Mutating a nanobody against a DUF6795 protein

The target was a DUF6795 domain-containing protein from Gammaproteobacteria.

Target sequence: MSLFEPKKVCLFSAMSGVITLNGEPAKGAHVKRIVEKFYSSGHNTDETMTDDNGYFELPAVFDQSFLGKFLPGEFAIPQQVFVTYGGEEYKVWAGVKRTKDENSEARGNELVVQCKLDSEPQAIAVDRGFYYTQCSWGVETDED

Starting nanobody, numbered sequentially along the chain: EVQLVESGGGLVQAGGSLRLSCVASGITSSINRMAWYRQPPGNERDWVATIVKRLIVYADSVKGRFTVSRDNAKNTLYLQMNSLEPEDTATYYCWDLRIRIWGQGTLVTVSS

Predicted starting complex, target first:
């Protein structure tokens, strides 16, 4: 008889990186992340601040089922990141993660991003996920 | 304990080149999450470049002239400075983004 462990899925991989505006670090920018849960209704929210380098870190967000219950259906996790800087709010990341594994947003690599607040968001498809974002992390978008 | 030691500064004529080094030492030291700064005489420290793993971001004022590289075997971060101008005169520092420590700095003077 095998022992069962709760199924643990990654809702949003650990993300670190640099935020800039017009080629300068966005120092002291407020970073707010919102990610929907998989095993229950609702969402997780966490926040951080960039340092003098425009550098920030956000930990990985996981979900798991209590009491062994699992939701039937497709894994599709809405992800959002907002940056407030200079009195303006930027939606730098709006995506749907479709793979349960950590780091699938970056094809298995650590998710390290450069987010340019003066850029237009771009659509990037990775590992069945779709990300509309002002951030880049060295992946080429999947084609159909 | 982690220490950062910069070196390679000196006096150079405008248009010249220098390569700075930042050696990280200590049990938990790493050069994966670093920054270069500079402090011109009488002024505040200015950001030069940030390095996070494979991501390197440069200040606009040095883009195309300065290049960051590293030698993981020597735990050393480099700043190659080309086409130097008198405005590049400053004490240059490296900074560890996670441990949040500065090196002692190395002085670069660019004469016209």
């Amino acid at each position: 008889m095998s022992l069962f462990e709760p199924k643990k899925v990654c809702l949003f991989s650990a993300m670190s990186g640099v935020i800039t505006l017009n080629g300068e670090p966005a120092k002291g920018a407020h970073v707010k992340r919102i990610v929907e849960k998989f095993y229950s209704s609702g969402h997780n929210t966490d926040e951080t601040m960039t340092d003098d380098n425009g550098y920030f870190e956000l930990p990985a967000v996981f979900d798991q089922s209590f009491l062994g219950k699992f939701l039937p259906g497709e894994f599709a996790i809405p992800q959002q990141v907002f940056v407030t800087y200079g009195g303006e709010e930027y939606k730098v990341w709006a995506g749907v993660k479709r793979t349960k594994d950590e780091n699938s947003e970056a094809r298995g690599n650590e998710l390290v991003v450069q987010c340019k607040l003066d850029s237009e968001p771009q659509a990037i498809a990775v590992d069945r996920g779709f990300y509309y974002t002002q951030c880049s992390w060295g992946v080429e978008t999947d084609e159909d | 304990e982690v220490q950062l030691v910069e070196s390679g500064g000196g006096l150079v004529q405008a248009g010249g080149s220098l390569r700075l080094s930042c050696v990280a030492s200590g049990i938990t030291s790493s050069i994966n999450r670093m920054a270069w700064y500079r402090q011109p005489p009488g002024n505040e420290r200015d950001w030069v470049a940030t390095i996070v793993k494979r991501l390197i971001v440069y200040a606009d004022s040095v883009k195309g002239r300065f290049t960051v590289s590293r030698d993981n075997a020597k735990n050393t971060l480099y700043l190659q400075m080309n086409s130097l101008e008198p405005e590049d005169t400053a004490t240059y520092y490296c900074w560890d983004l996670r441990i949040r420590i500065w090196g002692q700095g190395t002085l670069v003077t660019v004469s016209s």

All structures and effects on binding here came from computational prediction, not laboratory measurement.

1. The first step was K53V + R54K in the binder's CDR2 loop. Lys53 formed a salt bridge with target Glu110 and lay against Val112, while Arg54 grazed target Asn109. Under this variant, interaction with the target was predicted to be favoured, and it replaced the starting design as the reference. Val53 kept only the Val112 contact, and Lys54 had no steady partner. Valine may suit that nonpolar neighbour, but the contacts did not explain the gain.

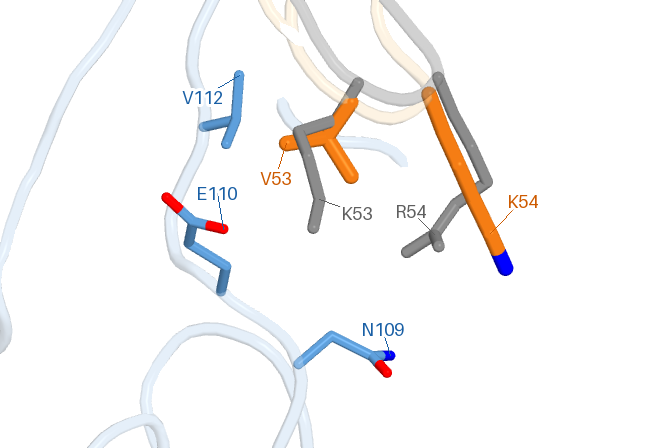
K53V + R54K near target Asn109, Glu110 and Val112, with old side chains gray, new ones orange and target residues blue. These views use one predicted model apiece and draw its polar contacts as dashes; only those that persist from model to model count as bonds in the text.

2. In V52L + L97I, both original residues rested against target Tyr55, with Val52 also touching the target's Val112 and Leu97 its Asn53. The short version: predicted binding was much worse, so the reference stayed. Leu52 added target Gly17 and Val18, while Ile97 lost Asn53. Crowding by the larger leucine or poorer packing by isoleucine could have been responsible.

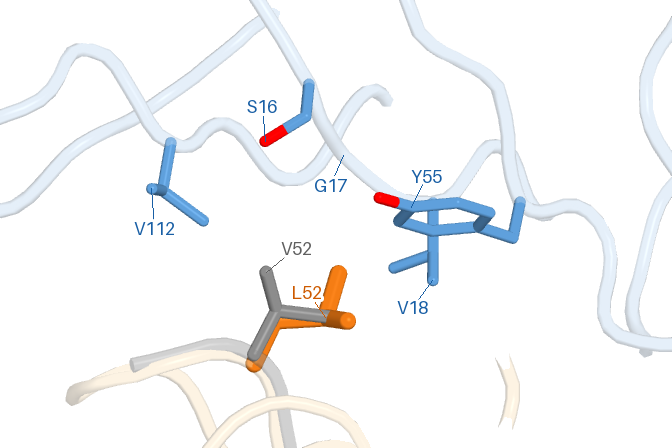
V52L beside target Gly17, Val18, Tyr55 and Val112.

3. T28G + R100K changed Thr28, which had no lasting target contact, and Arg100, which brushed target Asp51. The predicted verdict was improved binding, and both mutations joined the reference. Neither new residue engaged the target steadily, leaving the gain unexplained.

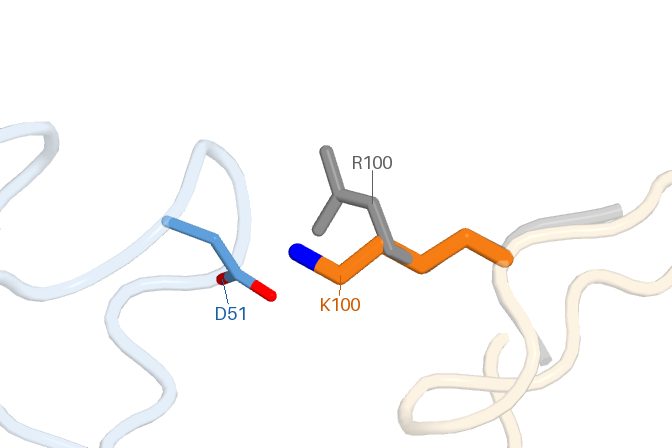
R100K with target Asp51.

4. Next came L55W + I99A. Leu55 lay against target Val18, Val112 and Gln114, while Ile99 had no regular partner. With these mutations, the modelled interaction was favoured, and both entered the reference. Trp55 hydrogen-bonded to the backbone of target Val112 and spread across Val112, Val113, Gln114, Ser136 and Trp137. Elsewhere, binder Arg33 settled against target Tyr55, binder Thr50 hydrogen-bonded to target Asn53, and binder Val52 traded target Val112 for Val18. Tryptophan's broad ring and hydrogen-bond donor plausibly suited this patch, although Ala99, still without a partner, may have helped indirectly.

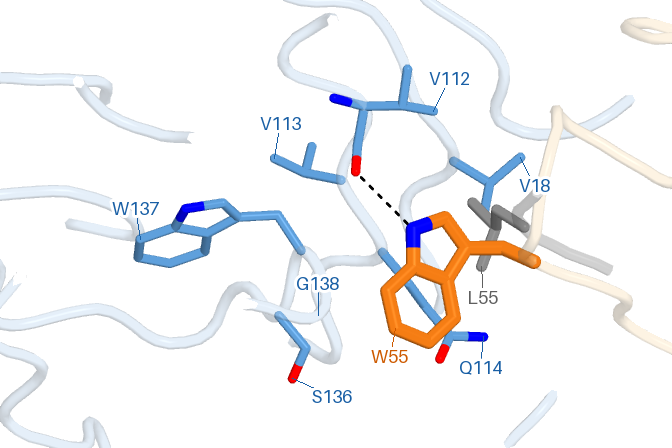
L55W among target Val112, Val113, Gln114, Ser136 and Trp137.

5. V52M + W55T replaced the valine touching target Val18 and Tyr55 and the tryptophan reaching from target Val112 to Trp137. In short, binding was expected to be much worse, and the pair was dropped. No reliable binding arrangement emerged. Threonine probably could not cover tryptophan's patch, and methionine may have been too long for valine's place.

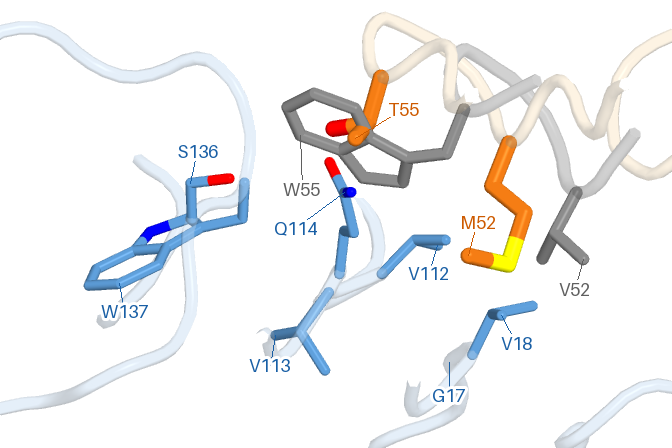
V52M + W55T near target Val18, Val112, Gln114 and Trp137.

6. R33E + K54P altered two positively charged residues. Arg33, in CDR1, hydrogen-bonded to target Ser16 and Tyr55 and formed a salt bridge with Glu110, while Lys54 by now hydrogen-bonded to the backbone of target Trp137. The computed verdict was sharply reduced binding, and the reference stood. The variant could not be placed with confidence. Glutamate might repel Glu110, and proline might distort CDR2.

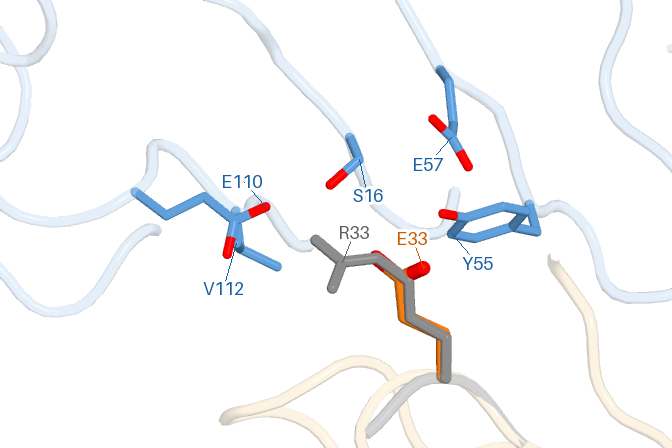
R33E laid onto the reference pose, near target Ser16, Tyr55 and Glu110.

7. V52T + R98M changed Val52, beside target Val18 and Tyr55, and CDR3's Arg98, which formed a salt bridge with target Glu57. Under this variant, interaction was predicted to be strongly disfavoured, so neither mutation was kept. Its position on the target was uncertain. Threonine is about valine's size but brings a hydroxyl to a largely nonpolar spot, and methionine cannot form a salt bridge. Either could have hurt.

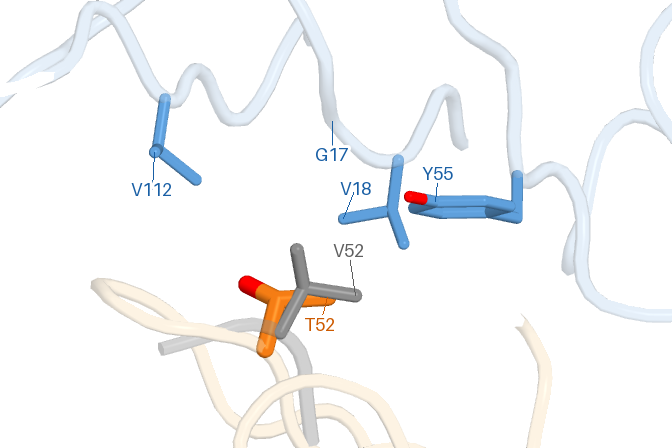
V52T overlaid on the reference pose, beside target Val18 and Tyr55.

8. In V57E + R98K, the outgoing Val57 touched target Thr20, and Arg98 paired with target Glu57. The short version: binding was predicted to be far weaker, leaving the reference unchanged. Yet the binder's new glutamate kept Thr20 and hydrogen-bonded to target Gln114, while Lys98 preserved the salt bridge. The contacts did not account for the loss, though stripping water from the glutamate or losing arginine's broad charged group may have been costly.

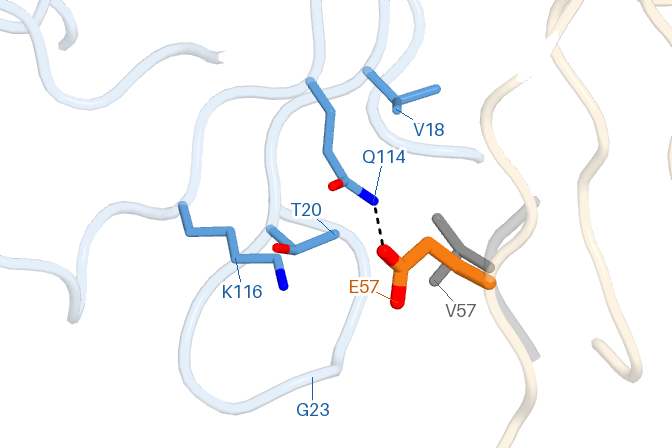
V57E near target Val18, Thr20 and Gln114.

9. V52W + W55T changed the valine against target Val18 and Tyr55 and the tryptophan bonded to target Val112's backbone. The verdict was a large predicted drop in binding, and the pair was discarded. There was no dependable pose to inspect. Tryptophan may have been too bulky at binder position 52, while threonine probably left the neighbouring patch uncovered.

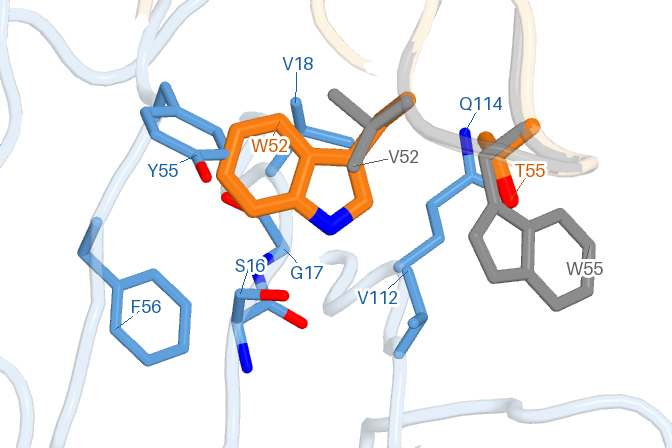
V52W + W55T laid onto the reference pose, near target Val18, Tyr55, Val112 and Gln114.

10. R33K + R98A replaced the arginines paired with target Glu110 and Glu57, respectively. With these mutations, the modelled interaction was heavily disfavoured, and the reference held. No clear docking position emerged. Lysine retains the charge but may not reproduce Arg33's hydrogen bonds, and alanine offers Glu57 no charged partner.

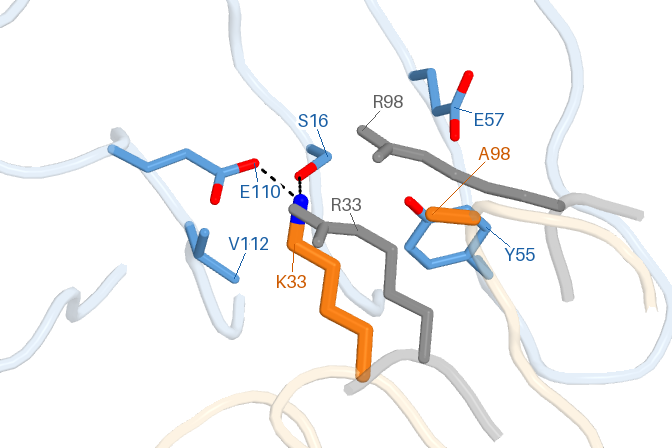
R33K + R98A with target Ser16, Tyr55, Glu57 and Glu110.

11. V52Y + W95H involved Val52, against target Val18 and Tyr55, and CDR3's Trp95, which only skimmed target Asn53. In brief, binding was expected to be much worse, and neither mutation was retained. The nanobody's placement was unreliable. Tyrosine may have overfilled valine's space, or Trp95 may have been supporting the binder's own structure.

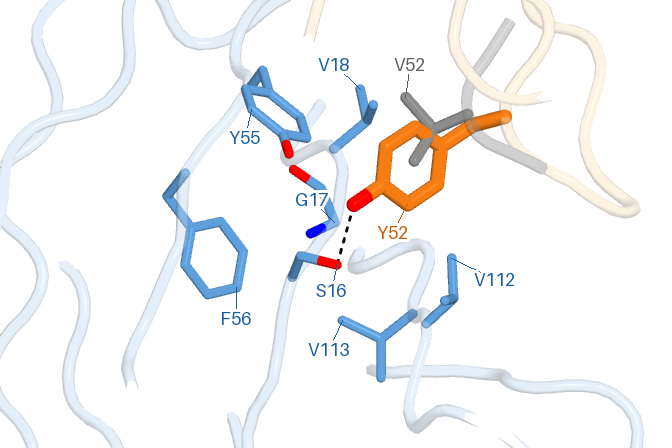
V52Y among target Gly17, Val18, Tyr55 and Val112.

12. I31V + R33Y changed Ile31, which lacked a steady target contact, and Arg33, which engaged target Ser16, Tyr55 and Glu110. The predicted verdict was reduced binding, so the reference remained. Tyr33 lay against Tyr55 and hydrogen-bonded to Glu110, and binder Thr50 gained packing against target Asn53. Losing the salt bridge and the hydrogen bonds to Ser16 and Tyr55 was a plausible cause, though Val31 could have contributed.

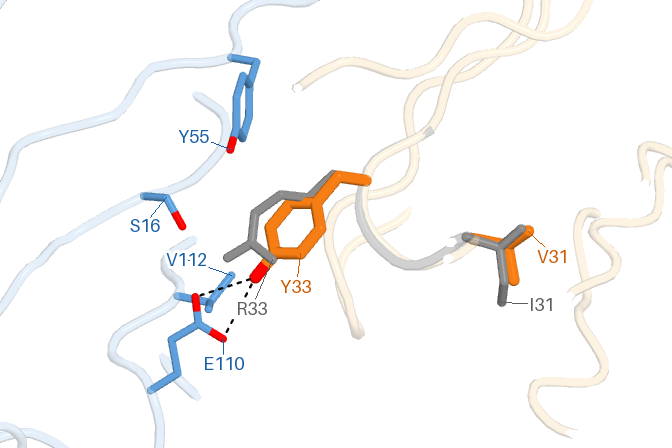
I31V + R33Y near target Ser16, Tyr55 and Glu110.

13. In V53M + W95A, the original Val53 touched target Val112, and Trp95 grazed target Asn53. Under this variant, interaction was predicted to be strongly disfavoured, and it was set aside. Met53 still touched Val112, Ala95 had no stable partner, and binder Thr50's hydrogen bond moved to Asn53's backbone. These small shifts hardly explained the loss, which might instead reflect disturbed packing within the nanobody.

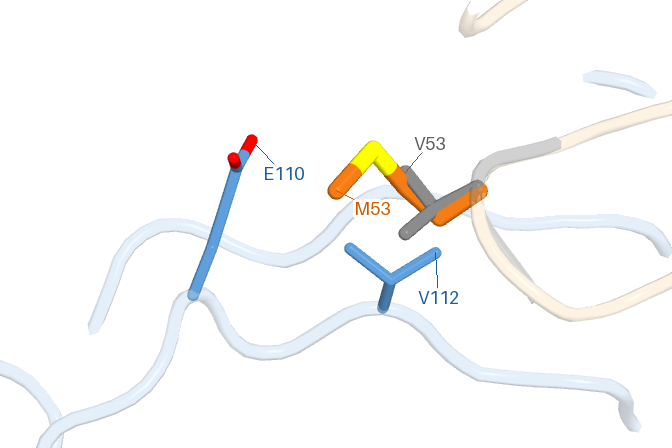
V53M beside target Glu110 and Val112.

14. W55H + R98K replaced the tryptophan spanning the target's Val112 and Trp137 patch and the arginine paired with target Glu57. The short version: modelled binding was much poorer, with no change of reference. His55 kept the backbone hydrogen bond and the contacts with target Val112, Val113 and Gln114, but lost Ser136 and Trp137. Lys98 kept the salt bridge without the accompanying packing. This suggested that surface coverage mattered alongside polar bonds, at one or both sites.

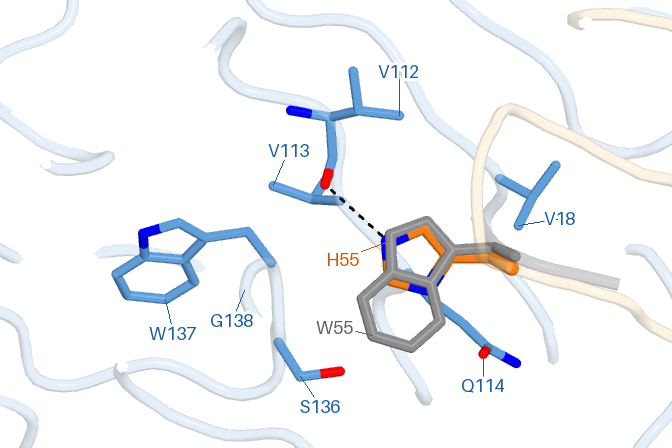
W55H among target Val112, Gln114, Ser136 and Trp137.

15. R33H + R98S exchanged the arginines that bridged to target Glu110 and Glu57. The computed verdict was greatly reduced binding, and both mutations were dropped. No trustworthy pose resulted. Mostly neutral histidine and small, uncharged serine probably lacked the charge and reach these glutamates favoured.

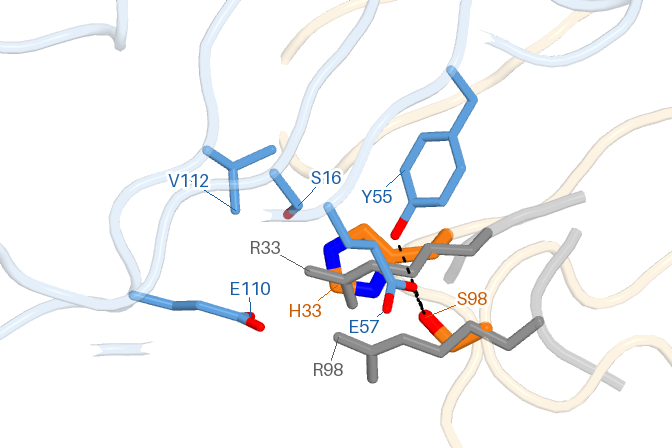
R33H + R98S near target Tyr55, Glu57 and Glu110.

16. A35M + R98Y changed Ala35, in light contact with target Asn53, and Arg98, the partner of target Glu57. With this pair, the predicted interaction was strongly disfavoured, and the reference was kept. The binding geometry was unresolved. Methionine may have crowded its surroundings, while tyrosine could not supply the salt bridge.

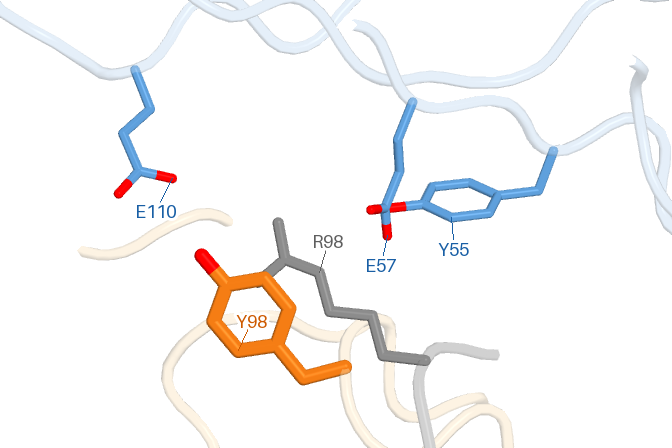
R98Y with target Tyr55, Glu57 and Glu110.

The best design was the reference from step 4, carrying T28G + K53V + R54K + L55W + I99A + R100K. It had a confidently modelled interface and was predicted to bind far better than the start.

Final sequence: EVQLVESGGGLVQAGGSLRLSCVASGIGSSINRMAWYRQPPGNERDWVATIVVKWIVYADSVKGRFTVSRDNAKNTLYLQMNSLEPEDTATYYCWDLRAKIWGQGTLVTVSS

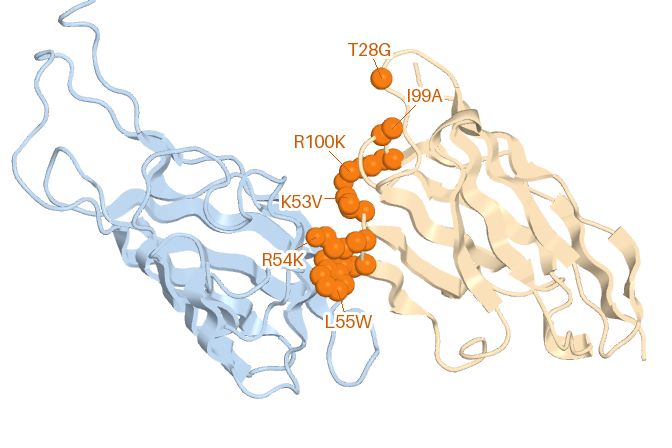
The final complex, with the target pale blue, the binder pale orange and side chains that differ from the start as orange spheres.

Against this target, the predictions favoured a broad aromatic side chain at binder position 55, where tryptophan covered both the target's Val112 strand and its Trp137 loop. They also favoured arginine at binder positions 33 and 98, facing target Glu110 and Glu57, and a compact, nonpolar valine at 52, against target Val18 and Tyr55. Around these, binder Tyr37, Thr50 and Leu97 met target Asn53, while binder Trp47, Val53 and Val57 rested on target Pro25, Val112 and Thr20, respectively.

The predictions argued against shrinking the binder's Trp55 or Trp95, making Val52 larger or polar, or replacing either arginine, even with lysine. Because mutations came in pairs, these preferences were inferred from recurring patterns and were never isolated. Extra contacts alone did not guarantee better predicted binding: size, shape and charge apparently had to fit together.